# A minibinder against a peptidase C39-like domain

Our starting design was a 66-residue minibinder, modelled with its first strand paired alongside a strand of its target, a peptidase C39-like domain-containing protein from Ramlibacter ginsenosidimutans.

The target: MFQAQHASSWCWAASIAMILRRYGLDVPQDEVVRTAFGLAANERASMQAVAALLNRGWNDAQGRAVVISSRPLPPWRRSFGLAAPEVLDELAQGRPLLLAAQQHAMVLIQVIYERRVDGEPLTVAGVRMVQALVLDPGSREWPRSLEPAERRPEFVARIEVEARPARSPAVQAPGAQLAVSR

The starting design: MVLRGSVIAAPAKSPDDGREFILESYRELPDGRVEIVVRRDGRRVREVISAEELDELQRRVRRRLL

Here is the predicted structure of the unmutated complex.
């Protein structure tokens, strides 16, 4: 799954490529950049721009057409950090998340948390993040723990992938538009 | 008391480098046992094991995931 970034400004493209590979899609990070910019420029993209660009169609290296969308997770102003229920639920279902902290894109793959349980009957009195592990395309070590300064990410998002339907045989018929976008 | 848990997203697998066993999560229980979720041969399975079994499992899984 891990991919090092191929160019100094491509942490975002490498992170997207790693997530797409999790879903069995082989989209090289150079093609991620080319799709976003029209050419393989060594340029940064803001995480908001990257998220917006992820709501379009792509072709993988095997010629499969797919539609990618992204859904930002709710603002994490809560004291849970990355142990928020929304994050834990996605990871528990095998869905790595796109994460940006300090203007650097990475892939969140694991959260270790603690529940404080007390009372009679036992109830959860608190939850906190202990550690978050990422695939960092700019690091020689993987997975790595997020540093404390990275634990308030600018952006956390799920990338969703749908296979694009094959071209309909009724493309020329006026009625073929009946399954128009919803 | 303080009970630890972990959730881990399984990485996508290339053909032929497939793994028969992936630990996706664990959650310590108040009675000292551990609930785990594993993926084995494409199936997700929930089990309850001892803390000692979890320690051994984590050593094996980290070698295979990295």
């Amino acid at each position: 799954m891990f991919q090092a970034q191929h160019a100094s400004s491509w942490c975002w493209a490498a992170s997207i490529a790693m997530i797409l590979r999790r879903y069995g899609l082989d989209v090289p990070q150079d093609e991620v950049v080319r799709t976003a910019f029209g050419l393989a420029a060594n340029e940064r993209a803001s995480m908001q721009a990257v998220a917006a660009l992820l709501n379009r169609g792509w072709n993988d290296a095997q010629g499969r057409a797919v539609v990618i969308s992204s859904r930002p997770l709710p603002p994490w102003r809560r004291s849970f950090g990355l142990a928020a229920p929304e994050v834990l639920d996605e990871l528990a279902q095998g869905r790595p998340l796109l994460l940006a902290a300090q203007q650097h894109a990475m892939v969140l793959i694991q959260v270790i948390y603690e529940r404080r349980v007390d009372g009679e009957p036992l109830t959860v009195a608190g939850v906190r993040m202990v550690q978050a592990l990422v695939l960092d395309p700019g690091s020689r070590e993987w997975p790595r723990s997020l540093e404390p300064a990275e634990r308030r990410p600018e952006f956390v998002a799920r990338i969703e992938v749908e296979a694009r339907p094959a071209r309909s045989p009724a493309v020329q018929a006026p009625g073929a538009q009946l399954a128009v976008s919803r | 008391m303080v009970l630890r848990g972990s959730v881990i997203a399984a990485p996508a697998k290339s053909p032929d480098d497939g793994r028969e066993f992936i630990l996706e999560s664990y959650r310590e229980l108040p009675d000292g046992r551990v609930e785990i979720v594993v993926r084995r041969d494409g199936r997700r399975v929930r089990e309850v094991i001892s803390a000692e079994e979890l320690d051994e499992l984590q050593r094996r899984v980290r070698r295979r995931l990295l």

Backbone hydrogen bonds tied binder Met1, Leu3, Gly5, Val7 and Ala9 to target Val117, Arg115, Tyr113, Val111 and Ile109, respectively. Every structure and binding verdict here came from computation rather than experiment. Each mutant was built on the running best and compared with it, and all mutations were in the binder.

## Gly5→Pro + Ser6→Asp

In the first strand, Gly5 paired with target Tyr113, and Ser6 hydrogen-bonded to target Gln110. The mutations were predicted to be highly damaging, leaving no reliable placement. Proline lacks an amide hydrogen and probably disrupted strand pairing, though aspartate may have contributed.

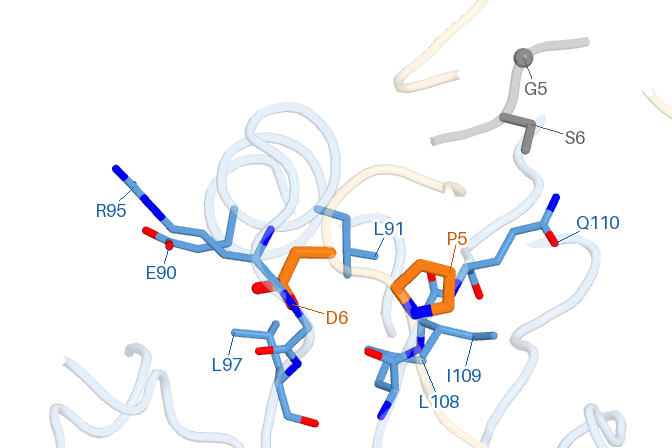
Gly5→Pro + Ser6→Asp, overlaid on the earlier pose near target Leu91, Ile109 and Gln110, with old side chains gray, new ones orange and target residues blue. These views use one predicted model apiece and draw its polar contacts as dashes; only those that persist from model to model count as bonds in the text.

## Ser6→Phe + Pro11→Ile

Ser6 had its bond to target Gln110, while loop residue Pro11 only grazed target Met1 and Arg22. Predicted binding was far weaker, with no trustworthy pose. Phenylalanine could not supply serine's hydroxyl and may have crowded the site.

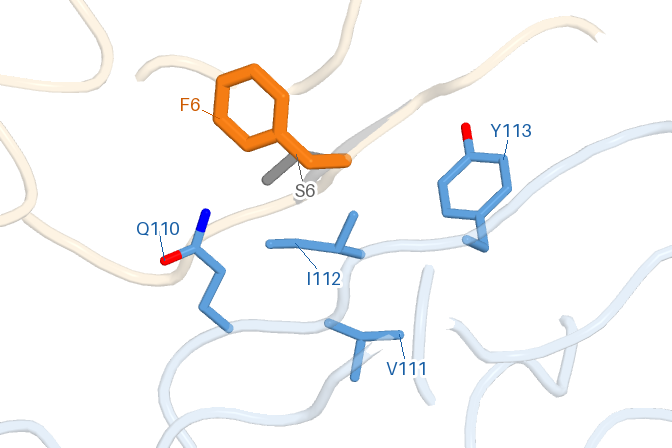
Ser6→Phe beside target Gln110 through Tyr113.

## Ile8→Glu + Ala9→Met

Ile8 rested against target Gln110, and Ala9 nestled among target Leu91, Gly94, Arg95 and Pro96. This brought a large predicted loss and no settled complex. Perhaps methionine overfilled the niche, or glutamate suited the strand poorly.

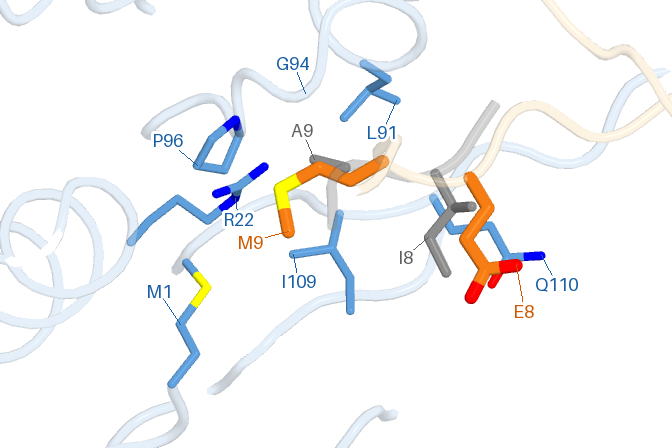
Ile8→Glu + Ala9→Met near target Leu91, Pro96 and Gln110.

## Ser6→Phe + Val7→Ile + Pro11→Glu + Arg62→Trp

Ser6 bonded to target Gln110, and Val7 lay against target Leu88, Leu91 and Ala92. Pro11 was peripheral, and helical Arg62 had no lasting contact. The set was predicted to be severely deleterious, and its placement was uncertain. Phe6 was again a suspect, though not isolated.

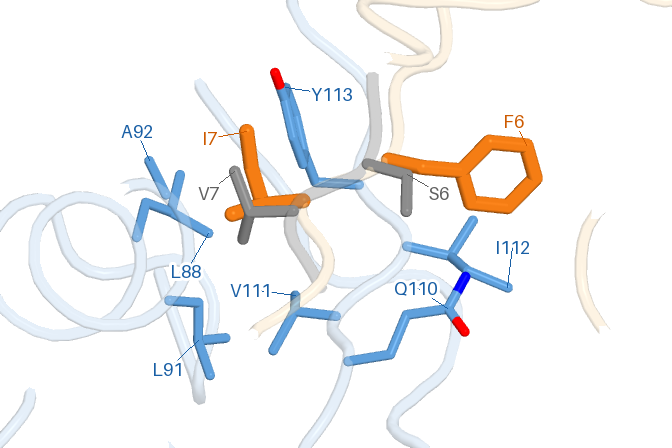
Ser6→Phe + Val7→Ile near target Leu88, Leu91, Ala92 and Gln110.

## Gly5→Glu + Pro11→Arg + Ile22→Glu + Leu65→Tyr

Gly5 offered only backbone pairing, and third-strand Ile22 had no stable partner. Pro11 skimmed target Met1 and Arg22, as tail residue Leu65 did target Trp142. Predicted binding was stronger, and this mutant became the running best.

Glu5 kept the pairing, packed against and hydrogen-bonded to target Tyr113, and formed a salt bridge with target Arg115. Glu22 bridged to target Arg22, which Arg11 also touched despite their like charges. Tyr65 lay against target Ile109, Trp142 and Pro143. Nearby, Ser6 added contacts with target Val111 and Ile112, while Leu3 and Arg27 stopped packing on target Arg115. Matching acids to the target's arginines plausibly helped, but no mutation could be credited alone.

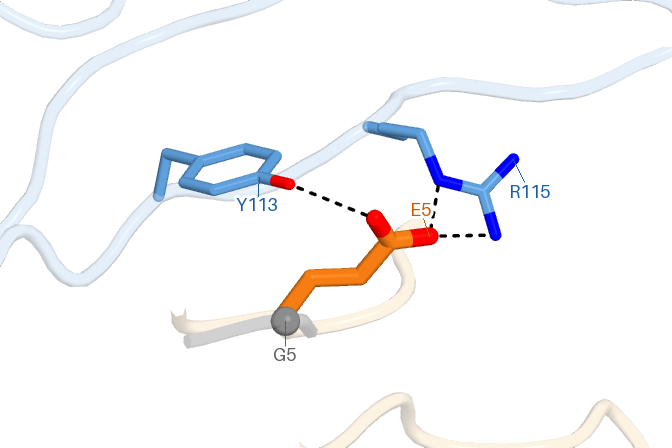
Gly5→Glu with target Tyr113 and Arg115.

## Val2→Thr + Glu5→Ser + Glu22→Phe + Asp31→Gly

Val2 touched target Glu114, Glu5 and Glu22 bridged to target Arg115 and Arg22, and loop residue Asp31 had no regular partner. The changes were predicted to be very harmful, and no dependable pose emerged. Losing the acids may have mattered, although the starting design had docked without them.

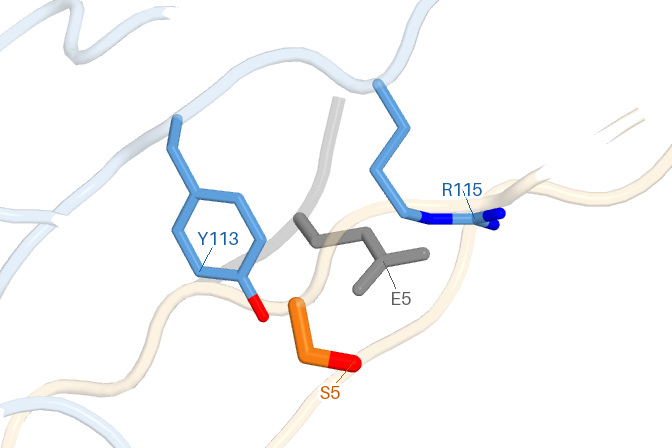
Glu5→Ser, overlaid on the earlier pose beside target Tyr113 and Arg115.

## Val7→Ala + Leu66→Met

Val7 covered target Leu88, Leu91 and Ala92, and terminal Leu66 made a backbone bond with target Met1. The result was a predicted loss. Ala7 stayed paired but no longer reached Leu91. Met66 traded its backbone bond for target Trp142, while Tyr65 lost that residue and target Pro143. Thinner hydrophobic packing was a plausible cause.

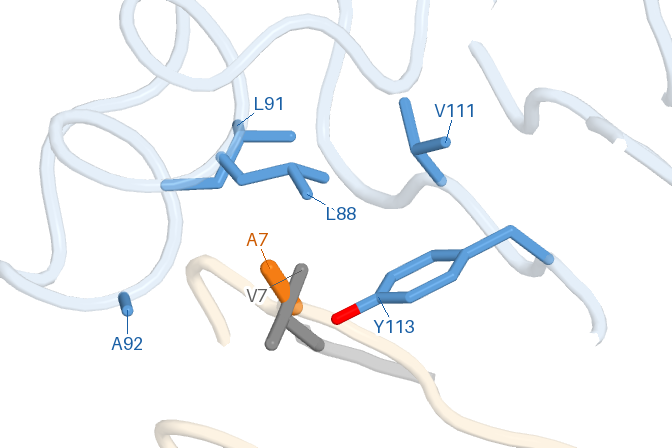
Val7→Ala facing target Leu88, Leu91 and Ala92.

## Leu3→Ile + Glu5→Tyr + Ile8→Pro + Tyr26→Phe

Leu3 packed against target Val117, Glu5 engaged target Tyr113 and Arg115, and Ile8 met target Gln110. Third-strand Tyr26 brushed target Gln110 and Ile112. Predicted binding became much weaker, without a credible pose. Proline may have distorted the pairing strand, and tyrosine could not replace the salt bridge.

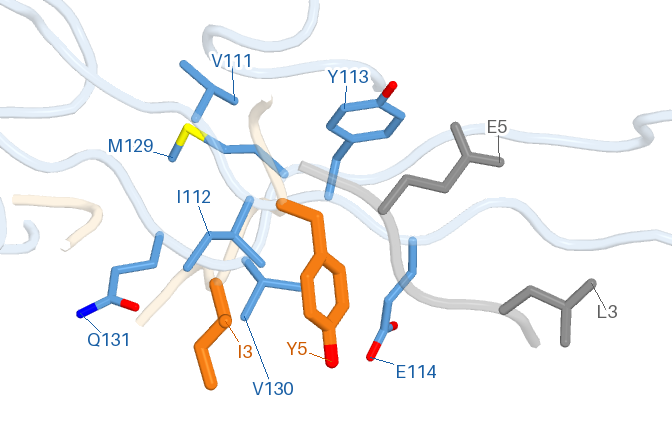
Leu3→Ile + Glu5→Tyr, overlaid on the earlier pose near target Val111 through Glu114.

## Leu3→Ala + Glu5→Ser + Gln58→Glu + Tyr65→Pro

Leu3 and Glu5 held target Val117 and Arg115, helical Gln58 grazed target Gln110, and Tyr65 covered target Ile109, Trp142 and Pro143. A steep predicted loss followed, with no clear docking. Shrinking several contact side chains together probably removed too much interface.

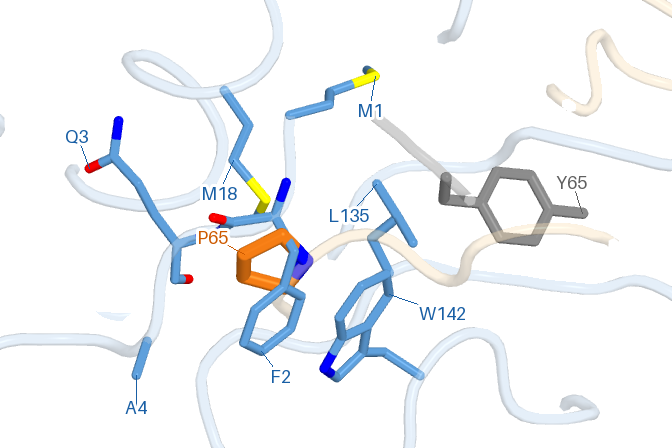
Tyr65→Pro, overlaid on the earlier pose near target Met1 and Trp142.

## Leu3→Arg + Tyr26→Ser

Leu3 paired with target Arg115 and leaned on target Val117, whereas Tyr26 hardly met the target. The pair was predicted to be strongly deleterious, and the pose was unresolved. Arg3 may have been repelled by Arg115, or losing the aromatic ring may have loosened the binder's fold.

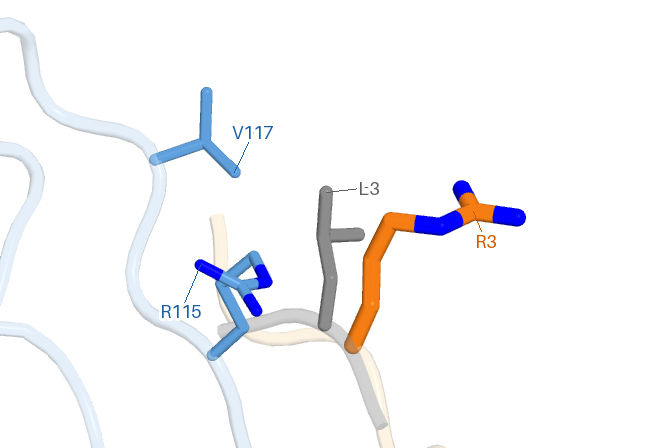
Leu3→Arg beside target Arg115 and Val117.

## Ser6→Ala + Ile8→Val

Ser6 hydrogen-bonded to target Gln110 and the Val111 backbone, and Ile8 packed against Gln110. These small trims were predicted to be highly damaging. Ala6 still touched target Ile112 and Val8 still touched Gln110, but serine's hydrogen bonds were gone. That implicated the hydroxyl, consistent with the other replacements of Ser6, although Val8 could have shared the blame.

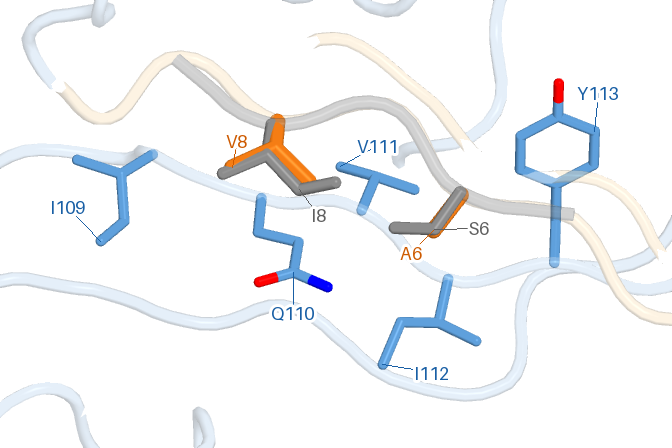
Ser6→Ala + Ile8→Val along target Ile109 through Tyr113.

## Arg4→Met + Glu22→Asp

First-strand Arg4 lay on target Ile112 and formed a salt bridge with target Glu114, while Glu22 bridged to target Arg22. Predicted binding was far weaker. Met4 packed against target Ile112, Glu114 and Val130, and the shorter Asp22 scarcely reached Arg22. Extra packing apparently could not make up for the lost charge pairs.

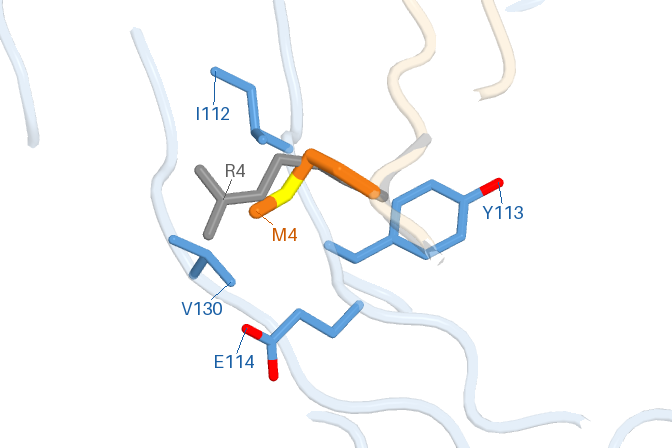
Arg4→Met among target Ile112, Glu114 and Val130.

## Glu24→Leu + Leu66→Gln

Third-strand Glu24 just brushed target Ala92, and Leu66 bonded through its backbone to target Met1. This mutant was predicted to be advantageous and became the running best.

Gln66 kept that bond, and Leu24 only skimmed target Leu91 through Gly94. Elsewhere, binder Arg39 and Arg44 gained hydrogen bonds to the backbones of target Gln93 and Ala92, respectively, while Tyr65 lost target Ile109. Removing the acid may have freed those arginines to reach the helix end, but the mutated residues' own contacts explained little.

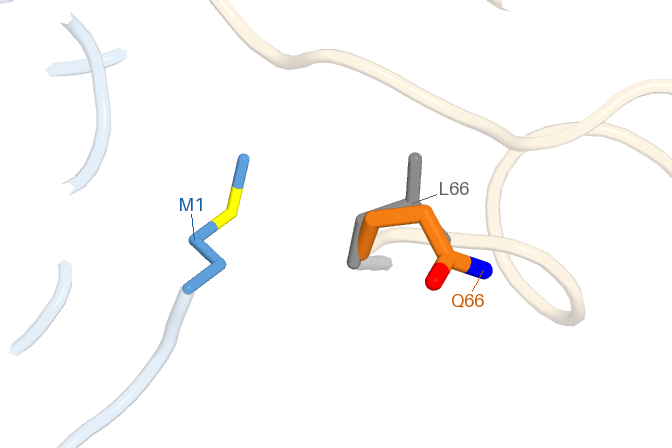
Leu66→Gln beside target Met1.

## Leu23→Phe + Arg62→Tyr

Third-strand Leu23 had no persistent target contact, and Arg62 lightly touched target Gln110 and Leu133. The pair was predicted to be neutral and was not kept. Phe23 stayed off the interface, while Tyr62 hydrogen-bonded to Gln110 and packed against target Leu133 and Pro143. Those additions may have been offset as Ala9 lost target Leu91 and Tyr65 shifted off target Trp142.

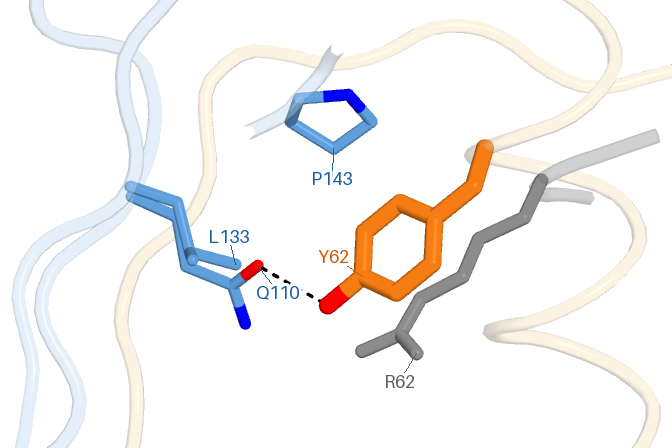
Arg62→Tyr with target Gln110, Leu133 and Pro143.

## Leu24→Ala + Tyr65→Phe

Leu24 bordered target Leu91 through Gly94, and Tyr65 rested on target Trp142. The mutations were predicted to be harmful. Ala24 grazed only target Ala92, Phe65 made no lasting contact, and binder Arg39 replaced Arg44 at the Ala92 backbone. Either the smaller residue or the missing hydroxyl could have been responsible.

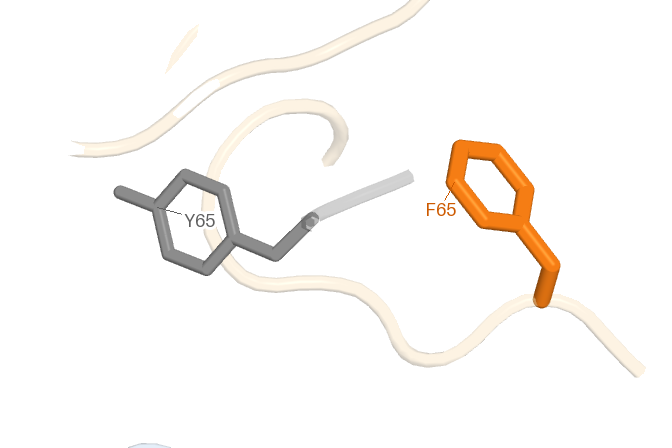
Tyr65→Phe, with the old binder overlaid on the new pose and no target residue near enough to draw.

## The design we ended with

The overall best carried Gly5→Glu + Pro11→Arg + Ile22→Glu + Glu24→Leu + Leu65→Tyr + Leu66→Gln. Its predicted binding was far stronger than the starting design's, and its interface was modelled with confidence.

The final sequence: MVLRESVIAARAKSPDDGREFELLSYRELPDGRVEIVVRRDGRRVREVISAEELDELQRRVRRRYQ

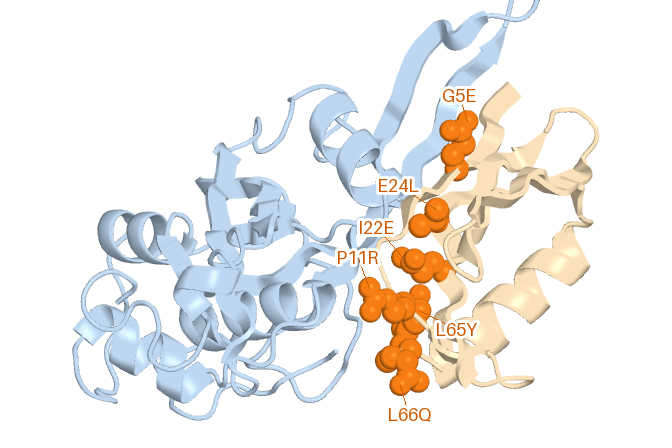
The whole final complex, with the target pale blue, the binder pale orange and side chains differing from the start as orange spheres.

## What this target wanted

The predictions favored an unbroken first strand paired along target Ile109 through Val117. On the binder, they favored leucine at 3 against target Val117, a small hydroxyl at 6 for target Gln110 and Val111, valine at 7 against the target helix, isoleucine at 8 and a compact alanine at 9.

They also favored complementary charges with enough reach: binder Arg4 for target Glu114, and binder Glu5 and Glu22 for target Arg115 and Arg22. At the edges, binder Tyr65 on target Trp142, and Leu24 with Arg39 and Arg44 near the target's helix end, accompanied stronger predicted binding.

Because mutations always came in groups, each preference remained an inference. The predictions argued against proline in the pairing strand, replacing binder Ser6, trimming hydrophobic contacts, and shortening or neutralizing the side chains that formed salt bridges.